# Nanobody variants against a stress-response A/B barrel protein

The target is a stress-response A/B barrel domain-containing protein from Actinomycetota.

Target sequence: MNTPGSIVHVVMTQWRADAPSEAFAEIKAIIGRFQAEIPGIVSVVEGASVSTEGLESGFEWALVVTFESKAARDGYLDHPTHLPVAALIGKWAERVVVFDLSA

Starting nanobody, numbered sequentially along the chain: AVQLQASGGGFVQPGGSLRLSCAASGFTSSVSWMSWFRQAPGKEREFVSEILVVGDITYYADSVKGRFTISRDNSKNTVYLQMNSLRAEDTATYYCAKLDANIKIFEQRTYWGQGTQVTVSS

Structure prediction before any mutation:
Amino acid sequence: MNTPGSIVHVVMTQWRADAPSEAFAEIKAIIGRFQAEIPGIVSVVEGASVSTEGLESGFEWALVVTFESKAARDGYLDHPTHLPVAALIGKWAERVVVFDLSA
Amino acid sequence: AVQLQASGGGFVQPGGSLRLSCAASGFTSSVSWMSWFRQAPGKEREFVSEILVVGDITYYADSVKGRFTISRDNSKNTVYLQMNSLRAEDTATYYCAKLDANIKIFEQRTYWGQGTQVTVSS
Repeated sequence: MNTPGSIVHVVMTQWRADAPSEAFAEIKAIIGRFQAEIPGIVSVVEGASVSTEGLESGFEWALVVTFESKAARDGYLDHPTHLPVAALIGKWAERVVVFDLSA
Repeated sequence: AVQLQASGGGFVQPGGSLRLSCAASGFTSSVSWMSWFRQAPGKEREFVSEILVVGDITYYADSVKGRFTISRDNSKNTVYLQMNSLRAEDTATYYCAKLDANIKIFEQRTYWGQGTQVTVSS
């Protein structure tokens, strides 16, 4: 459920071929703590593509975080619970796209 | 400039222990990985262990799991590698490295320190 001024933050990755399964497990575990630990999150969804269209252009995984406001999104980017996920994506992703939209 | 100083190597009998230290100076990023690699003569450098400087995320090569422990002291910008139950196969020059990853511009930079020798022999 979105409120006026909410932000939908979309991250998609293509992983390096040598990315270990432990990194994926750690990313998932930390994201599971996002809503409890980071203020202003409305919802968090992450997962592998389940598209049947074949149009992922090589992207394999997505994280979608809905924030109640721009301020909440800004606080998340520097939040200590989020920083390890950013570091893991930075280390193991071959490509990343980030797309934020107002809802 | 980023500088990495590795120390703590030495001679030890099989089954013994050593603790390596890697002190970093010169700063580029507050979010980085600190790693240990090792290289035996005539072999390629191989990954041993790493730690994210912020948080508690660690990784180990299979060959050292359960025997080696990586840890950090951010107040000293230092990471440690506690090496227990050492084997002859652990004999190598150990290097520390720092990986700065900046997802905003999709850049990674790796800095290497000079090595410290570990010799495990009876």

All structures and binding effects here are predictions, not measurements, and may be mistaken.

## Leu52→Val and Ile103→Tyr

Which is predicted to bind more strongly, the starting nanobody or a variant with Leu52→Val and Ile103→Tyr? The start, which remains the running best. Its Leu52, in CDR2, rests on the target's helical Pro84 and Ala87, while Ile103, in CDR3, grazes target Ala86. The variant cannot be placed reliably, and neither replacement can be blamed alone.

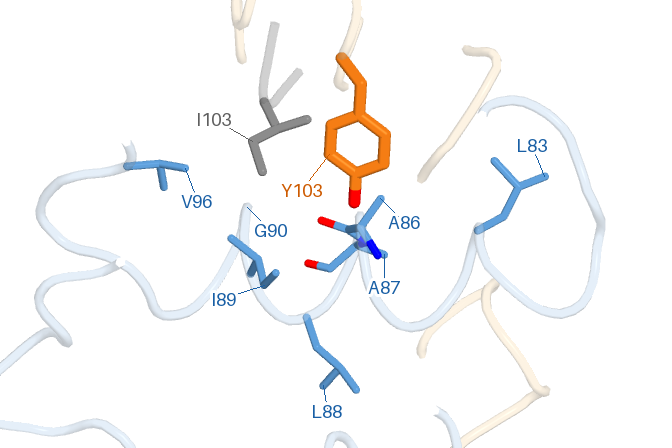
Ile103→Tyr overlaid on the earlier pose, with the old side chain gray, the new one orange and target residues, including Ala86, blue. Each close-up shows one of several predicted models, with close polar atoms joined by dashes; only those that persist from model to model count as bonds in the text.

## Tyr59→Arg

Does Tyr59→Arg tend to improve or spoil predicted binding? It tends to improve it, and is carried forward. This CDR2 side chain shifts from target Leu88 to Trp92. Binder Val54 also gains target Pro84, while binder Trp33 loses Ala87. Arginine's long chain and flat, charged tip may suit the tryptophan ring.

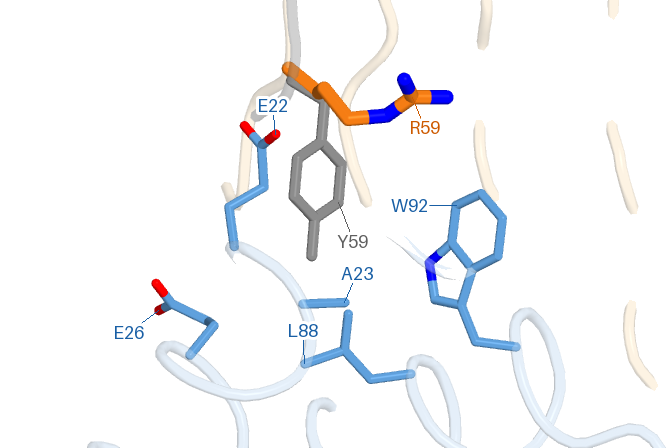
Tyr59→Arg near target Glu22, Glu26, Leu88 and Trp92.

## Leu52→Ile

Would Leu52→Ile make the binder better? Probably not; it is predicted to be worse. Isoleucine keeps target Ala87 but trades Pro84 for Leu88, and binder Trp33 regains Ala87. The two side chains are the same size, so where they branch probably matters against this helix.

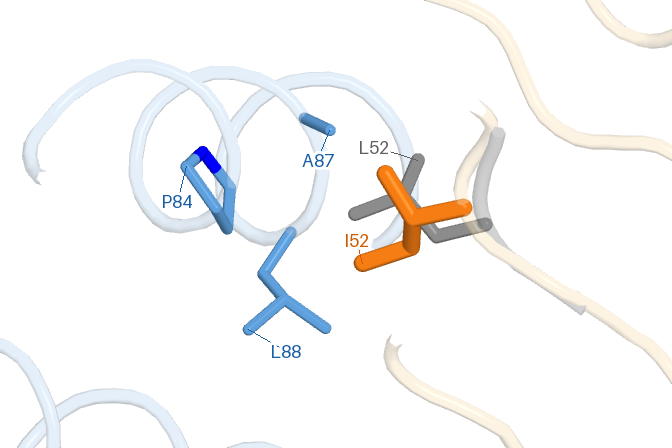
Leu52→Ile beside target Pro84, Ala87 and Leu88.

## Glu50→Val

How does Glu50→Val rank against the running best? The running best is predicted to bind far more strongly. Its Glu50, in CDR2, forms a salt bridge with target Lys91. Valine has no charge to offer, which may explain why the variant finds no dependable binding position.

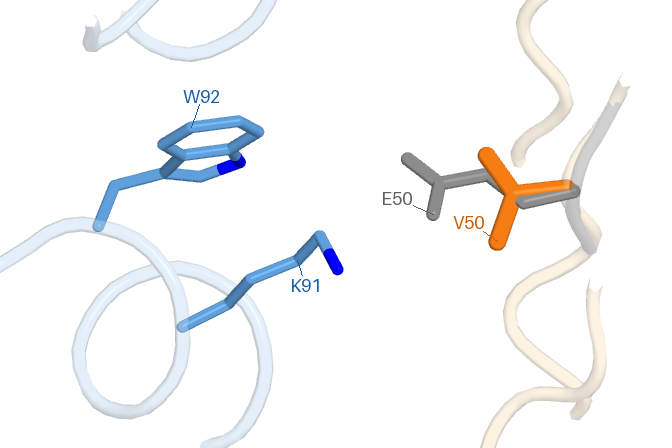
Glu50→Val overlaid on the earlier pose, with target Lys91 and Trp92.

## Phe106→Asp

Is Phe106→Asp expected to help or harm binding? Seemingly neither, so phenylalanine stays. Its CDR3 ring lies against target Ile89, Gly90 and Val96, whereas aspartate makes no lasting contact.

Elsewhere, binder Trp33 and Ala101 pick up target Ala87, with Trp33 also hydrogen bonding to its backbone, while binder Val54 and Ile103 lose their packing. The gains may offset the losses.

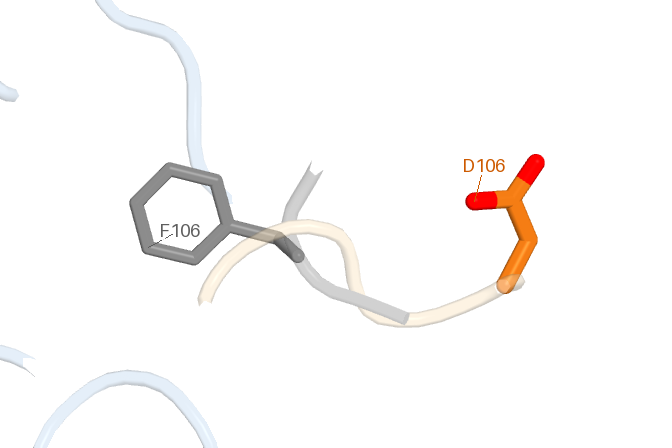
Phe106→Asp with the old binder laid onto the new pose and no target residue near enough to draw.

## Glu50→Asp and Arg59→Lys

Would Glu50→Asp with Arg59→Lys make a better binder? Probably not; the prediction is worse, and the pose uncertain. Both charges survive, but shorter side chains may struggle to reproduce the bridge to target Lys91 or the packing on Trp92. This round cannot separate the two effects.

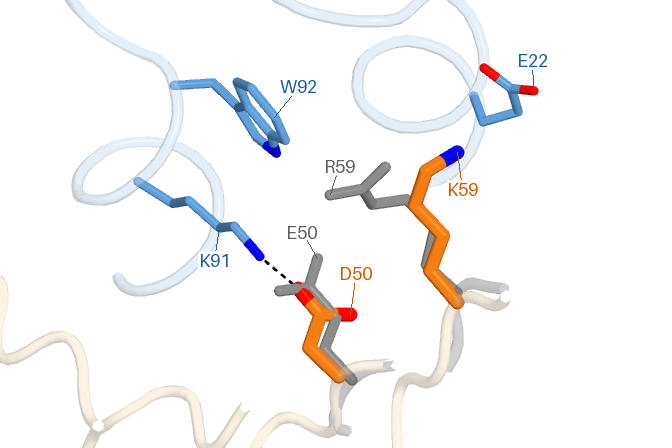
Glu50→Asp and Arg59→Lys with target Glu22, Lys91 and Trp92.

## Leu52→Phe

Which binds more strongly in the model, Leu52→Phe or the running best? The running best. Phenylalanine still meets target Pro84 and Ala87, but binder Val54 comes away from target Leu83 and Pro84. The ring may fit less neatly, though Val54 lost the same contacts with Phe106→Asp at no net cost.

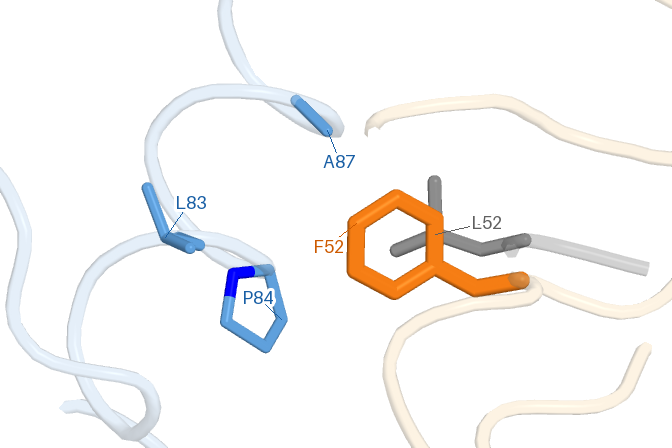
Leu52→Phe beside target Leu83, Pro84 and Ala87.

## Leu99→Tyr

Does Leu99→Tyr improve or spoil computed binding? It tends to spoil it. In CDR3, leucine only brushes target Lys91, while tyrosine presses against it. However, binder Val54 leaves target Leu83 and Pro84, and binder Ile103 moves from Ala86 to Val96. Making room for the ring may disturb the wider fit.

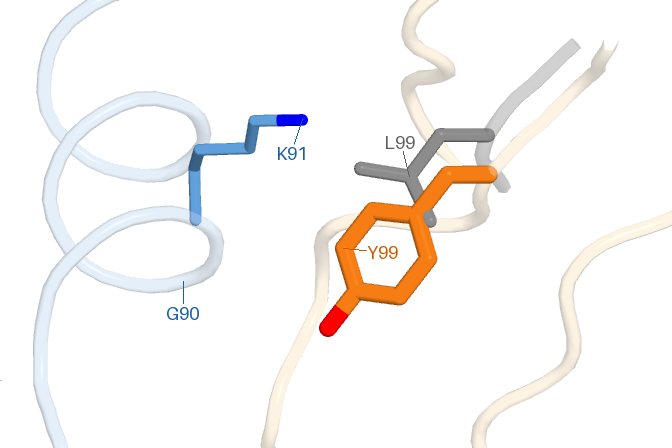
Leu99→Tyr with target Gly90 and Lys91.

## Val54→Ile

Would Val54→Ile be an improvement? Probably not; predicted binding looks unchanged, and valine stays. This CDR2 valine touches target Leu83 and Pro84, while isoleucine touches only Leu83. The extra carbon apparently adds nothing useful.

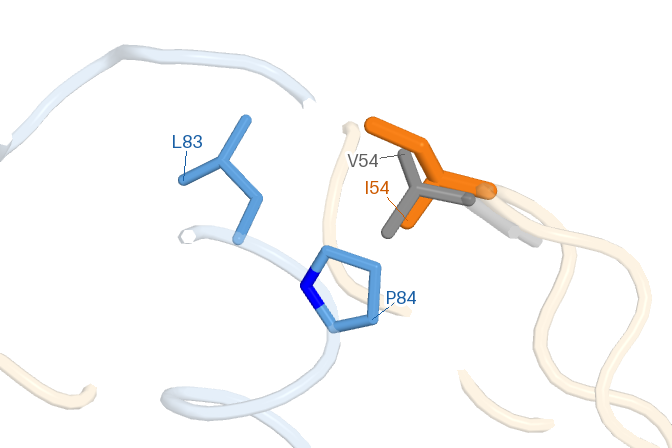
Val54→Ile beside target Leu83 and Pro84.

## Val31→Asp

Set Val31→Asp against the running best: which should bind more strongly? The prediction favors the running best. Its Val31, in CDR1, sits against target Ala87, which aspartate scarcely reaches, and contacts shift across CDR2 and CDR3. A carboxylate is plausibly a poor partner for alanine's methyl group.

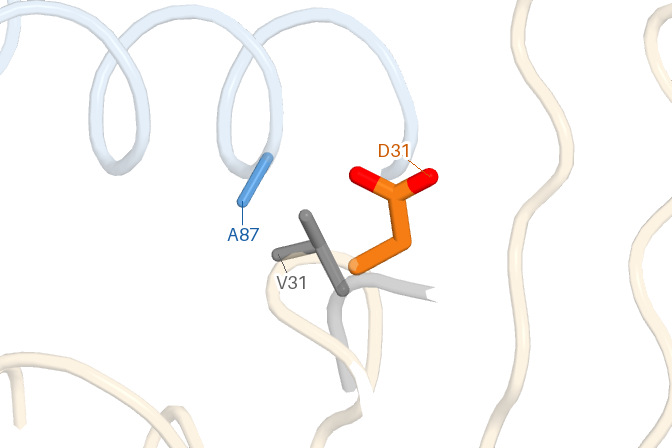
Val31→Asp next to target Ala87.

## Trp33→Val

Is Trp33→Val predicted to strengthen or weaken binding? To weaken it greatly. The CDR1 tryptophan lies against target Leu88 and Lys91, and the variant has no convincing placement. Valine is probably too small to cover that surface.

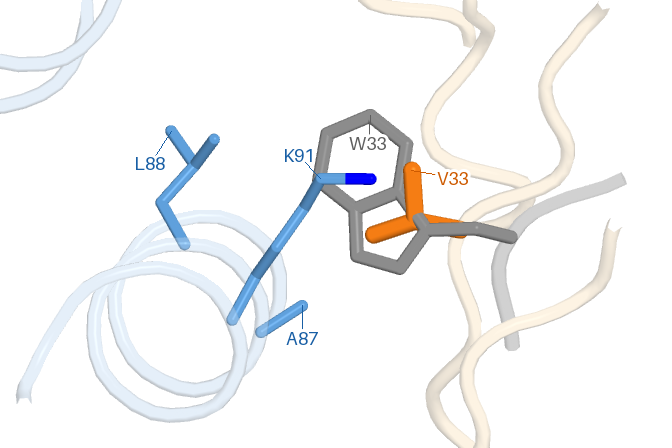
Trp33→Val with target Ala87, Leu88 and Lys91.

## Arg59→Ile

Would the binder benefit from Arg59→Ile? Probably not; it looks worse in the model. Arginine leans on target Trp92, and isoleucine lacks both its reach and its charge. Either could matter, but the variant's pose is too uncertain to tell.

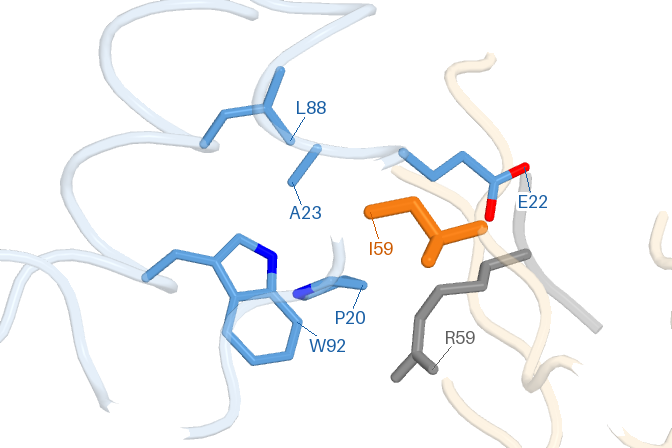
Arg59→Ile near target Pro20, Glu22, Leu88 and Trp92.

## Phe106→Ile

Between Phe106→Ile and the running best, which has the stronger predicted binding? Neither; they look equivalent, and phenylalanine stays. Isoleucine gives up target Ile89, Gly90 and Val96. Meanwhile, binder Leu99 and Ala101 settle against target Lys91, and binder Ile103 forms a backbone-to-backbone hydrogen bond with Ala86. Again the ring seems dispensable, perhaps because other residues compensate.

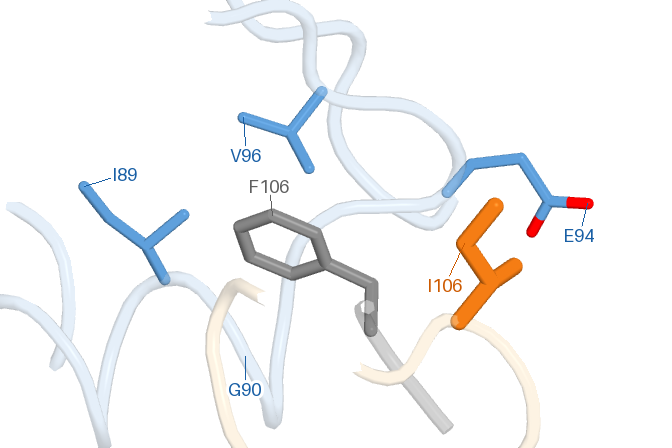
Phe106→Ile with target Ile89, Gly90, Glu94 and Val96.

## Glu50→Tyr and Leu52→Tyr

Do Glu50→Tyr and Leu52→Tyr together improve or spoil modelled binding? They spoil it badly, leaving no trustworthy pose. Bulky rings replace both the charge paired with target Lys91 and the leucine on target Pro84 and Ala87. Earlier rounds make both replacements suspect, but their shares are unknown.

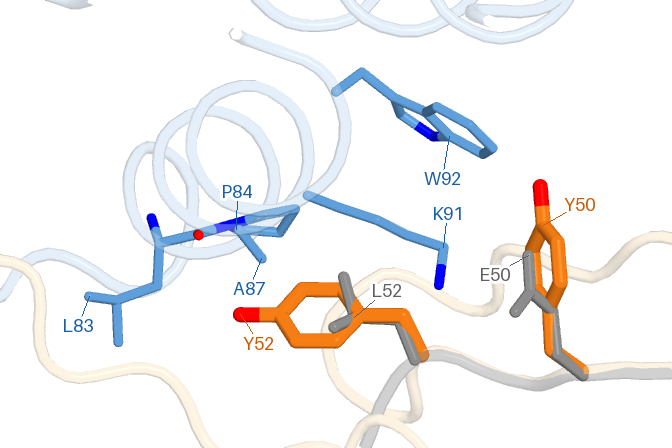
Glu50→Tyr and Leu52→Tyr overlaid on the earlier pose, with target Pro84, Ala87 and Lys91.

## Trp33→Phe

Would Trp33→Phe make the binder better? Probably, yes; the prediction improves, and this becomes the running best. Phenylalanine keeps target Leu88 and Lys91 and adds Ala87. Given valine's showing, an aromatic ring seems useful here, and the smaller ring may sit better on the helix.

The gain comes even though binder Arg59 now lies near the like-charged target Lys91, and binder Phe106 loses Ile89.

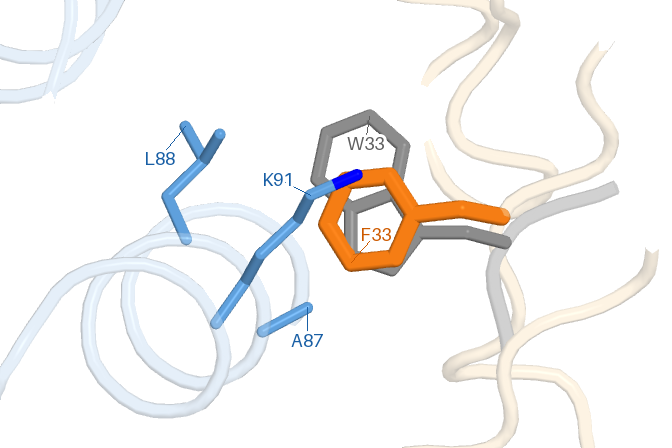
Trp33→Phe with target Ala87, Leu88 and Lys91.

## Ala101→Val and Gln108→Leu

Rank Ala101→Val plus Gln108→Leu against the running best: which binds more strongly? The variant is predicted to be far stronger, and both CDR3 replacements are carried forward. Alanine had no persistent contact, whereas valine reaches target Gly90. Glutamine only skimmed target Arg16, Gly90 and Lys91, whereas leucine packs against Lys91.

Glycine leaves the backbone exposed and lysine has a long hydrocarbon stem, so both can plausibly accept nonpolar partners. Neither replacement can take the credit alone.

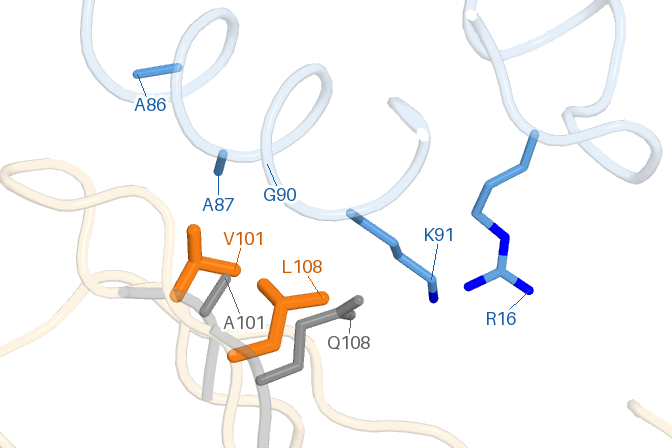
Ala101→Val and Gln108→Leu near target Arg16, Gly90 and Lys91.

## Ser35→Tyr

Does Ser35→Tyr help or hurt predicted binding? It tends to hurt. The CDR1 serine has no stable partner on the target. Tyrosine hydrogen bonds to target Lys91, while binder Arg59 loses target Pro20. The new bond may not repay the cost of fitting a ring beside an already surrounded lysine.

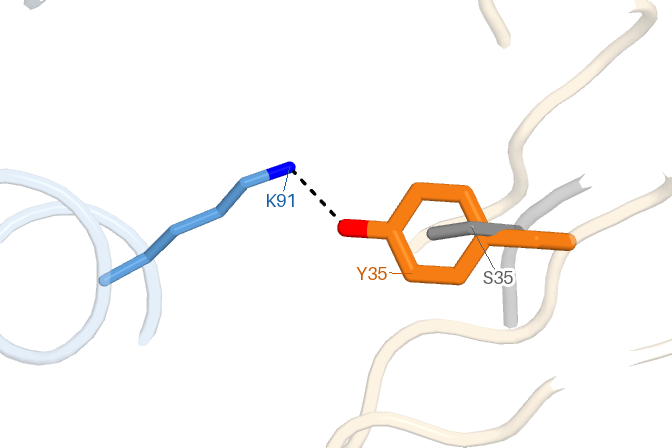
Ser35→Tyr next to target Lys91.

## Leu99→Gln

Would Leu99→Gln give a better binder? Probably not; the prediction is about the same, so leucine stays. Packing against target Lys91 gives way to a hydrogen bond with it, while binder Val101 gains target Ala87 and binder Phe106 gains Ala86. Recalling tyrosine, size may matter more here than polarity.

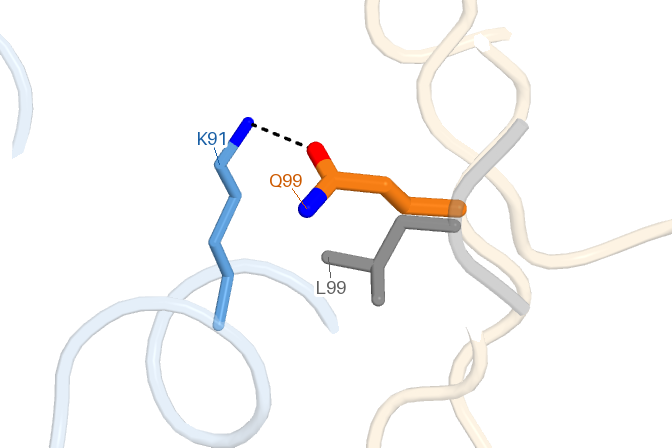
Leu99→Gln next to target Lys91.

## Leu52→Gly

Which is expected to hold the target more tightly, Leu52→Gly or the running best? The running best, by a wide margin. Leucine covers target Pro84 and Ala87, while glycine maintains no contact. Removing the side chain probably leaves that nonpolar patch bare and may loosen CDR2.

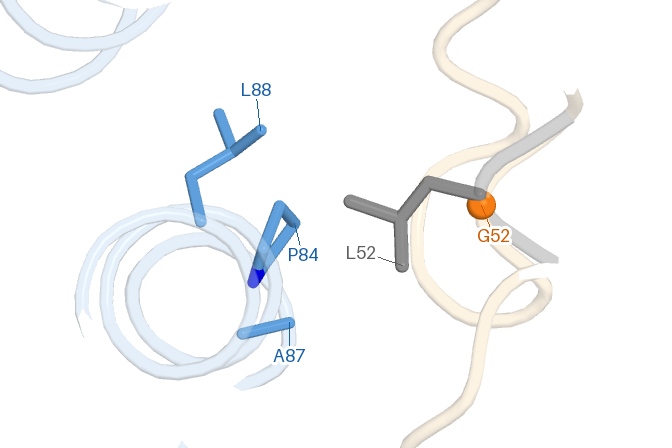
Leu52→Gly beside target Pro84, Ala87 and Leu88.

## What does this target want from a binder?

The best design of the series carries Trp33→Phe, Tyr59→Arg, Ala101→Val and Gln108→Leu. It is predicted to bind far better than the start, with a confidently modelled interface.

Final sequence: AVQLQASGGGFVQPGGSLRLSCAASGFTSSVSFMSWFRQAPGKEREFVSEILVVGDITRYADSVKGRFTISRDNSKNTVYLQMNSLRAEDTATYYCAKLDVNIKIFELRTYWGQGTQVTVSS

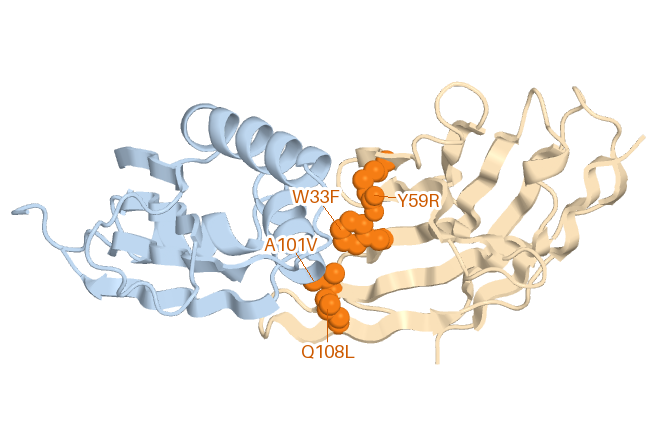
The whole final complex, with the target pale blue, the binder pale orange and side chains that differ from the start as orange spheres.

The predictions favor a binder that covers the target's helical stretch from Leu83 to Lys91 with well-fitted, mostly nonpolar side chains. Around target Lys91, they favor glutamate at binder position 50 for the salt bridge and an aromatic ring at 33, preferably phenylalanine. Binder Val101 and Leu108, favored as a pair, extend the packing over target Gly90 and Lys91.

Against target Pro84 and Ala87, they prefer leucine at binder position 52 to every alternative tried, with valine at 31 also resting on Ala87. Arginine is preferred at 59, although its packing partner moves from target Trp92 to Pro20. Binder positions 54 and 106 look more tolerant, and 99 accepts leucine or glutamine.

The predictions argue against removing the charge at 50, reshaping 52, shrinking 33 to valine, or placing aspartate at 31 or isoleucine at 59. They also disfavor tyrosine at 35 or 99, where added contact with target Lys91 still comes with weaker computed binding.